Side-chain replacements in a minibinder against a metal-sulfur cluster biosynthetic enzyme

The target was a metal-sulfur cluster biosynthetic enzyme from Actinomycetes.

Target sequence: MITIDEVRAALRGVADPCAIATGAPVDIVDMGLIQAIDVTAGAVTVTLRLTSPFCMQIGLMSEQIGKALRRLPDVADVRVEVDHLAEWMPEMMDPQAQERLRRIRPLGLVAR

Starting minibinder sequence: GLEIEEEEFLEEYEFLVLHRGQIVRVRARVYRVRFRSGRIYYAIEFRLNYNGRDIVETKWVFRRPTEDEIIFYFWLFRILQ

Predicted structure:
Amino acid sequence: MITIDEVRAALRGVADPCAIATGAPVDIVDMGLIQAIDVTAGAVTVTLRLTSPFCMQIGLMSEQIGKALRRLPDVADVRVEVDHLAEWMPEMMDPQAQERLRRIRPLGLVAR
Amino acid sequence: GLEIEEEEFLEEYEFLVLHRGQIVRVRARVYRVRFRSGRIYYAIEFRLNYNGRDIVETKWVFRRPTEDEIIFYFWLFRILQ
């Protein structure tokens, strides 16, 4: 029987098309986009939260998730949903991925 | 498209970034925007000049960004490549 951990591991093969930094691609798990995973009798539902309310790449991401999960044994159906009430924050990223992006911090703020 | 019902300017930030050996001055204006659906999102309008080109980009986030988050979003959303 397929487990949630096996589903999550497969999802690490899917890059986030909405917020990929040049030279530092981050998968949707490390980006903190996975709100929930449900596995019921070979039906897998992945619920996403997005980095911005207006991400136009949901369709592509859903197709890539479906492709990655259908490679797994015992997966008969894949559904991808978006939790529009979930609000993504940078702290939801994997700490090492977040640290890599923060290393390009500015020389300084010009505050009032 | 989403219809904007109300737009409120909140604050403006300026910061310096190092990009490909150049120091670039960036302005970021933050707006609180209420849509007809009742949803509230925040727009960050980045403005800069790089190699003689004026760049204006608006990115949307769920919550009012902090000062540190403005710069993080600048890089996350690839305002400069």

Every structure and binding outcome described here was predicted by computation, and none was measured.

The first mutant, R63Y, changed a binder loop arginine that formed a salt bridge with target Glu87 and lay against Met89. Predicted affinity was about level with that of the starting design, which remained the reference, the best design so far. Tyr63 hydrogen-bonded to Glu87 and touched both target residues, so its contacts may have compensated for the lost charge pair.

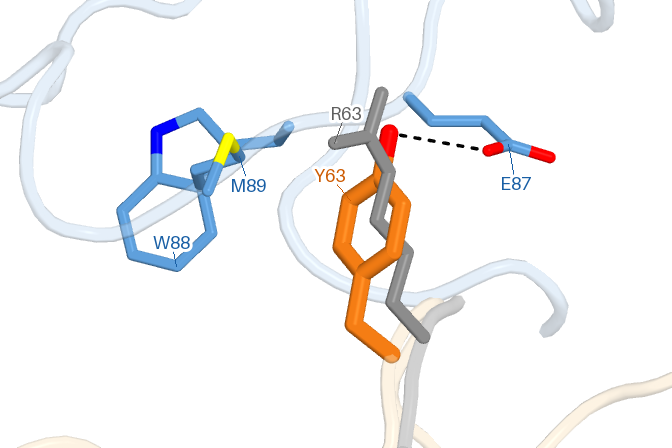
R63Y near target Glu87, Trp88 and Met89, with the old side chain in gray, the new one in orange and target residues in blue. The close-ups each come from a single predicted structure, whose polar contacts are dashed; the text goes by what most predictions agree on, which may be fewer bonds.

L16E altered the binder's first strand, where Leu16 made a backbone hydrogen bond with target Gly108. Computed binding hardly moved, and leucine was kept. Glu16 only grazed Gly108, which suggests that this particular bond was dispensable.

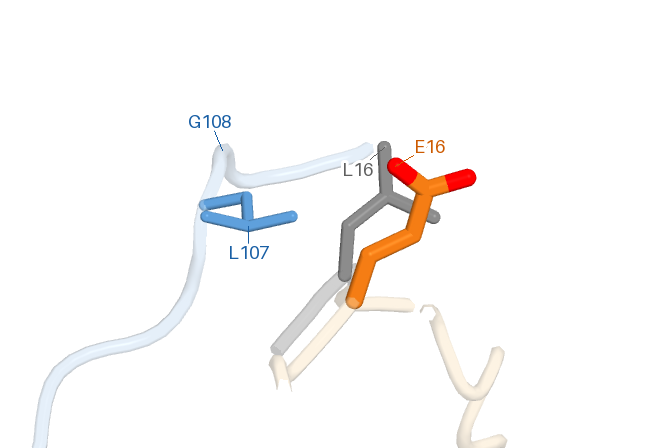
L16E beside target Leu107 and Gly108.

In F62L, leucine replaced a binder loop phenylalanine that rested against target Ser52, Pro53 and Glu87. This mutant was expected to be a weaker binder and was set aside. The model could not place it with confidence, leaving no reliable contacts to explain the result.

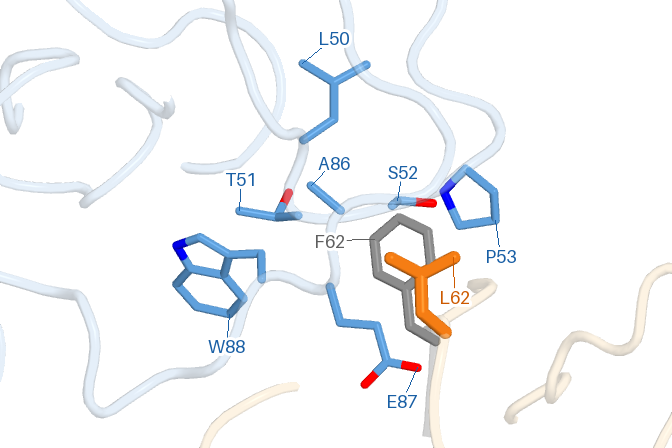
F62L among target Ser52, Pro53, Glu87 and their neighbors.

F62V exchanged the same ring, with its contacts to target Ser52, Pro53 and Glu87, for a small branched side chain. Predicted affinity decreased, so the reference stood. Val62 reached Pro53 and Glu87 but not Ser52. Elsewhere, binder Glu67 gained a salt bridge with target Arg112, while binder Tyr73 lost touch with target Pro90. Since neither valine nor leucine matched phenylalanine, hydrophobicity alone was probably insufficient here.

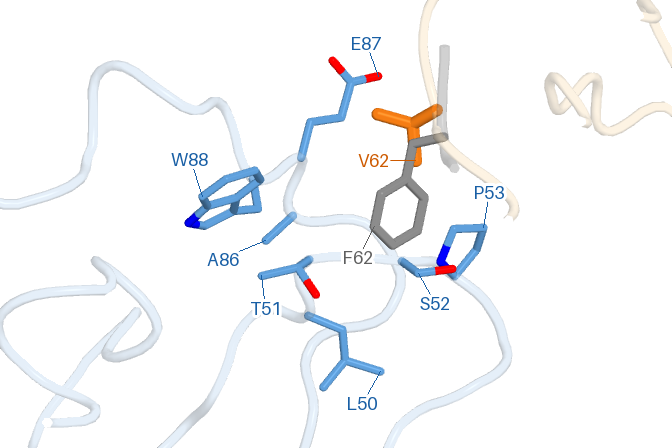
F62V with target Leu50 through Pro53 and Ala86 through Trp88.

F62Q+L76M paired a polar replacement of Phe62 with a change in the binder's helix, where Leu76 contacted target Ala19, Trp88 and Leu101. By the model, the mutant was less likely to bind, and neither change was kept. Gln62 hydrogen-bonded to the backbone of target Leu50 and Ala86 and still touched Pro53 and Glu87. Met76 lay against target Ala19, Met31, Thr51 and Trp88. The new bonds may not have made up for the missing ring, although the methionine could also have contributed.

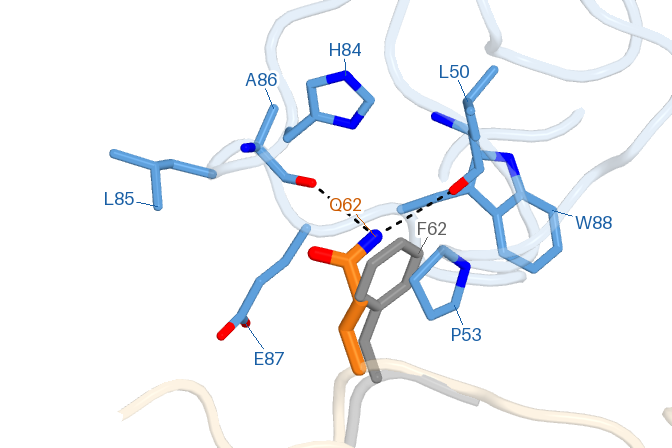
F62Q near target Leu50, Pro53, Ala86 and Glu87.

Y13E replaced a tyrosine in the binder's first strand that had no persistent contact with the target. Computed binding went up, and this mutant became the reference. Glu13 had no persistent partner either, so the contacts did not explain the gain.

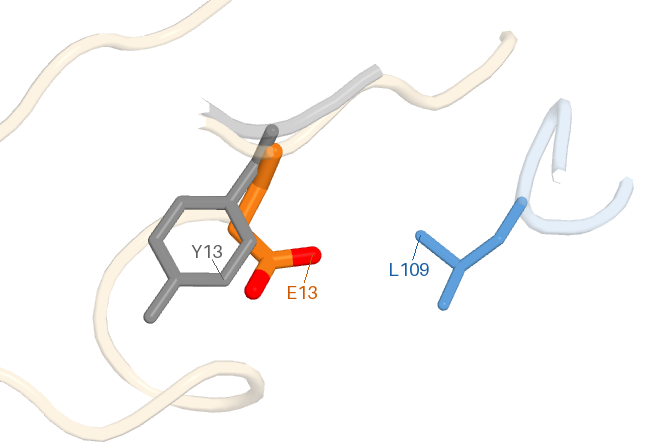
Y13E shown with target Leu109.

R78G removed the side chain of binder Arg78, a loop residue that only brushed target Ile20 in the new reference. Predicted affinity increased, and Gly78 was carried forward with Glu13. The glycine itself merely grazed target Arg105. Farther away, binder Leu16 gained backbone hydrogen bonds with target Val110 and Ala111, and binder Val17 met target Gly108. Binder Phe62 lost contact with target Trp88, as did binder Phe72 with target Met93 and Leu101. Glycine permits backbone shapes that other residues disfavor, and that freedom, or the loss of bulk, may have let the binder settle into better backbone pairing.

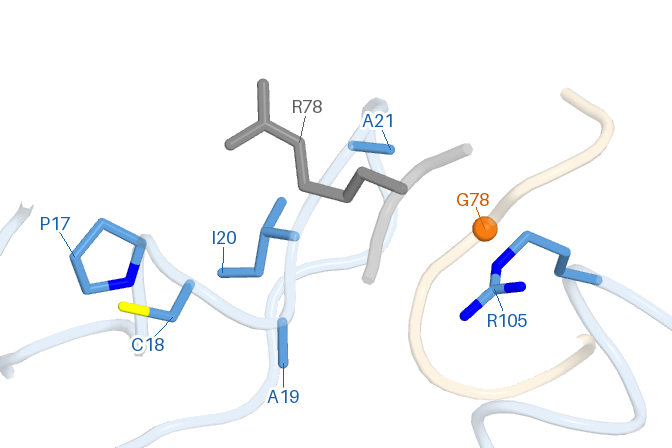
R78G with target Pro17 through Ala21 and Arg105.

Q81N shortened the binder's C-terminal glutamine, which leaned on target Thr22. The replacement was expected to make little difference and was not adopted. Asn81 held no lasting contact, implying that the touch on Thr22 contributed little.

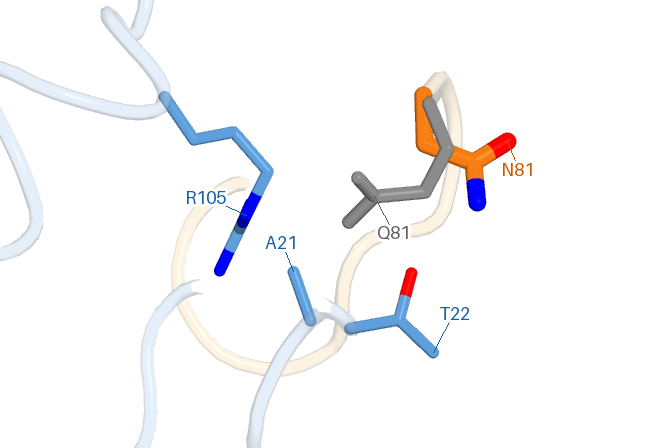
Q81N near target Ala21, Thr22 and Arg105.

F62K+Y73W changed two binder aromatics: Phe62, against target Ser52, Pro53 and Glu87, and the helix residue Tyr73, against target Trp88 and Pro90. Together they were expected to hurt, and the reference was unchanged. Lys62 kept the Pro53 contact and hydrogen-bonded to the backbone of target His84 and Ala86, while Trp73 retained only Trp88. Binder Phe74 gained contact with target Leu107, and binder Leu76 lost target Met93. As with glutamine, polar bonds seemed a poor substitute for a ring at position 62, but the two replacements could not be judged separately.

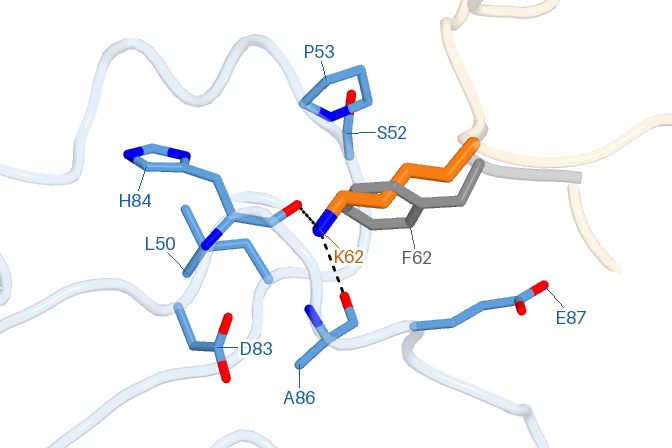
F62K among target Ser52, Pro53, His84, Ala86 and Glu87.

E13W+F35Y involved two binder strand residues: Glu13, which had no regular target partner, and Phe35, which touched target Phe54. Computed binding stayed about the same, and the pair was not kept. Trp13 reached target Arg112, Tyr35 stayed against Phe54, and binder Phe74 met target Leu107. Tyrosine preserved the aromatic contact, which may explain the tolerance, but the added contacts brought no clear net benefit.

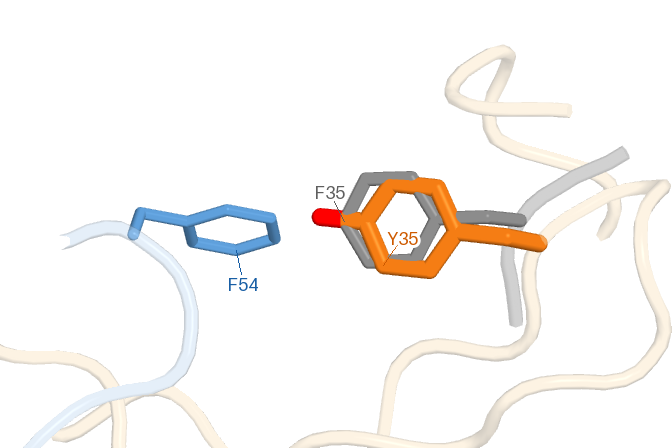
F35Y beside target Phe54.

W75E+Q81L replaced binder Gln81, next to target Thr22, along with the helix residue Trp75. That tryptophan lay among target Gln98, Leu101, Arg102 and Leu107 and hydrogen-bonded with Arg105. Computed binding went down, so both replacements were dropped. Glu75 contacted only Arg105, forming a salt bridge, and Leu81 touched target Ala21. Some packing appeared elsewhere, but binder Leu16 lost its backbone bonds to target Val110 and Ala111. A charge pair probably could not replace the broad indole surface, though a role for Leu81 was not excluded.

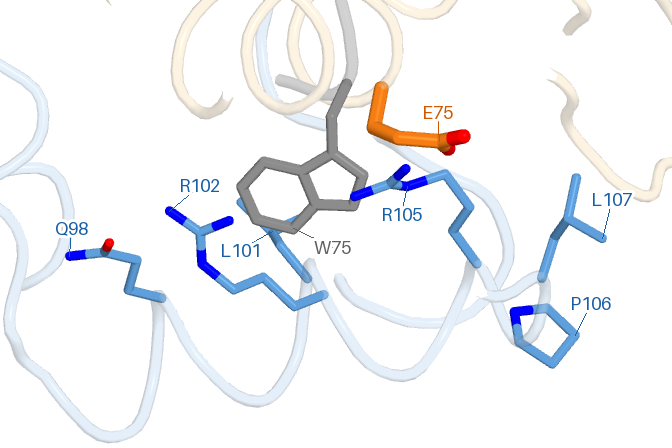
W75E among target Gln98, Leu101, Arg102, Arg105 and Leu107.

F15L trimmed a residue of the binder's first strand whose ring sat against target Leu109. The model rated this mutant less likely to bind, and Phe15 stayed. Leu15 made only glancing contact with target Leu109 and Val110. The backbone pairing also shifted: binder Leu16 bonded to target Leu109 instead of Val110 and Ala111, and binder Glu14 took up Ala111. The phenylalanine may therefore have helped hold the strand in register.

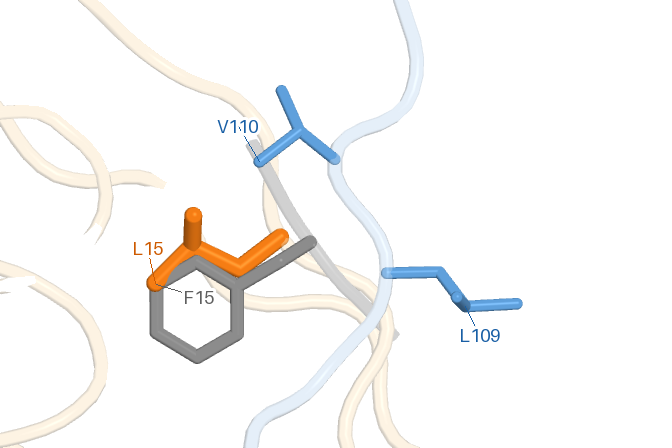
F15L near target Leu109 and Val110, with the old binder superimposed on the new pose.

F62Y+E67D added a hydroxyl to binder Phe62, still against target Ser52, Pro53 and Glu87, and shortened binder Glu67, a helix residue that skimmed target Arg112. The mutant was expected to be a stronger binder and became the reference, with both replacements kept. Tyr62 preserved the ring's contacts, added target Trp88 and hydrogen-bonded to the backbone of target Leu50. Asp67 had no consistent contact. Glutamine had also bonded to Leu50, but tyrosine offered that bond together with an aromatic ring. This was a plausible source of the gain, although F62Y was never tested alone.

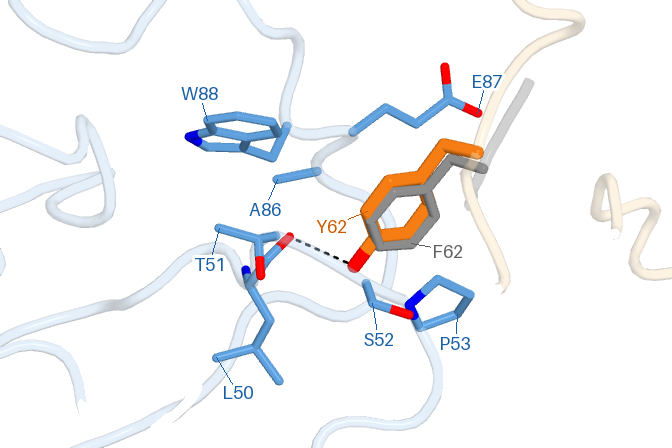
F62Y with target Leu50, Ser52, Pro53, Glu87 and Trp88.

F72W enlarged a binder helix residue that nestled against target Trp88, Pro90 and Gln98. Predicted affinity decreased sharply, and phenylalanine was retained. Trp72 still touched Pro90 and Gln98 but lost Trp88. The larger ring may have fitted poorly, though this modest change in contacts did not fully explain so large a drop.

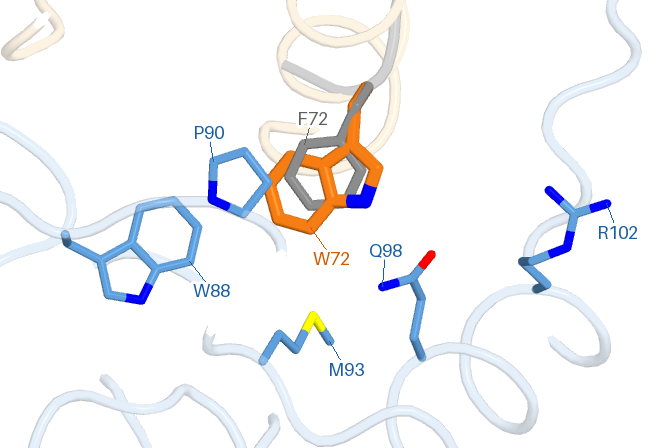
F72W near target Trp88, Pro90 and Gln98.

W60K+L76M changed binder Trp60, a fourth-strand residue that covered target Pro53 and Phe54 and hydrogen-bonded through its backbone to Ser52, and binder Leu76, which now touched target Trp88. This mutant was expected to be a much weaker binder and was discarded. Lys60 and Met76 kept the same partners, while binder Tyr73 lost target Trp88. A flexible, charged lysine can touch the same residues as tryptophan while burying much less nonpolar surface, which may account for the loss. However, both mutants containing L76M fared worse, so the blame could not be assigned to Lys60 alone.

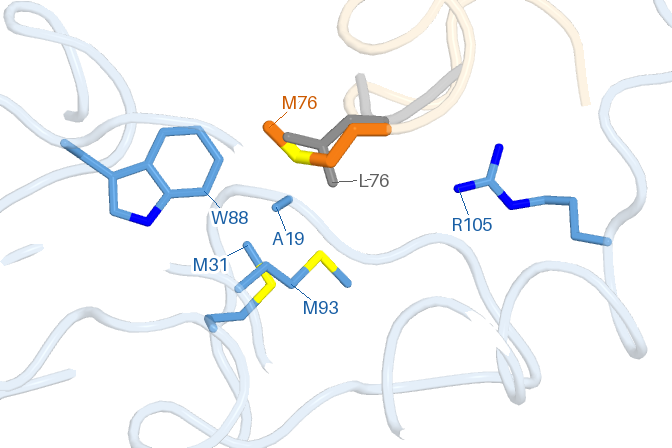
L76M among target Ala19, Met31, Trp88, Met93 and Arg105.

F77I replaced a binder helix phenylalanine in marginal contact with target Thr51. Predicted affinity was essentially unchanged, and the reference held. Ile77 just reached target Thr22. Gains elsewhere, including a hydrogen bond from binder Lys59 to target Thr51, accompanied losses such as the contacts of binder Ile71 with target Leu107 and Arg112. Position 77 was probably peripheral, and these shifts may have balanced out.

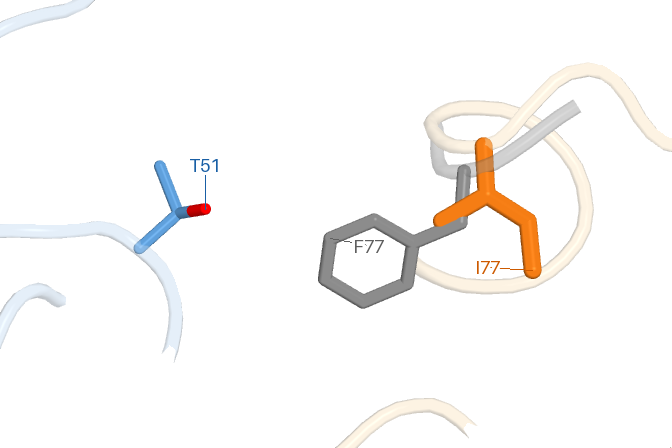
F77I beside target Thr51.

The best design overall carried Y13E+F62Y+E67D+R78G. It was expected to be a far stronger binder than the starting design, and its interface was modelled with confidence.

Final minibinder sequence: GLEIEEEEFLEEEEFLVLHRGQIVRVRARVYRVRFRSGRIYYAIEFRLNYNGRDIVETKWVYRRPTDDEIIFYFWLFGILQ

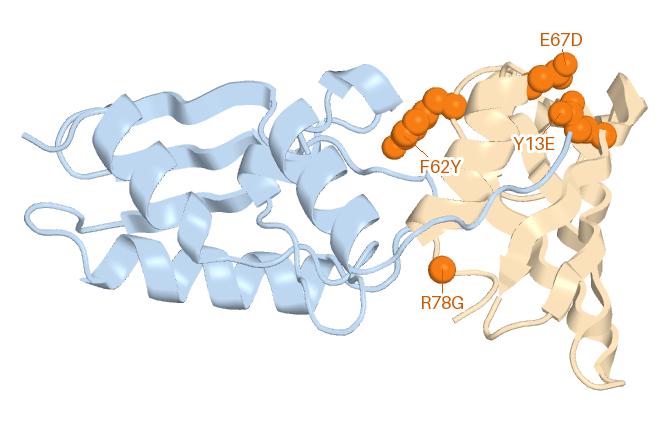
The whole final complex, with the target in pale blue, the binder in pale orange and side chains that differ from the start as orange spheres.

Taken together, the predictions favored aromatic side chains around target Ser52, Pro53 and Phe54, supplied by binder Phe35, Tyr41, Trp60 and Tyr62. At position 62, the best design had a ring that could also hydrogen-bond to the target backbone. Along the binder's helix, they favored phenylalanine at 72 and tyrosine at 73 against target Trp88 and Pro90, leucine at 76 beside Trp88, and tryptophan at 75 across target Gln98, Leu101, Arg102 and Leu107. In the first strand, they favored Phe15 against target Leu109, with the backbone of binder Leu16 and Leu18 paired to the target segment from Gly108 to Ala111. Glycine at binder position 78 and glutamate at 13 were preferred to the starting residues despite little direct contact, while positions 16, 63, 77 and 81 tolerated the single replacements tried.

The predictions argued against leucine or valine at binder position 62, leucine at 15 and especially tryptophan at 72. With less certainty, because the evidence came from paired replacements, they also disfavored trading the rings at 60, 62 and 75 for flexible polar or charged side chains, even where a new hydrogen bond or salt bridge formed.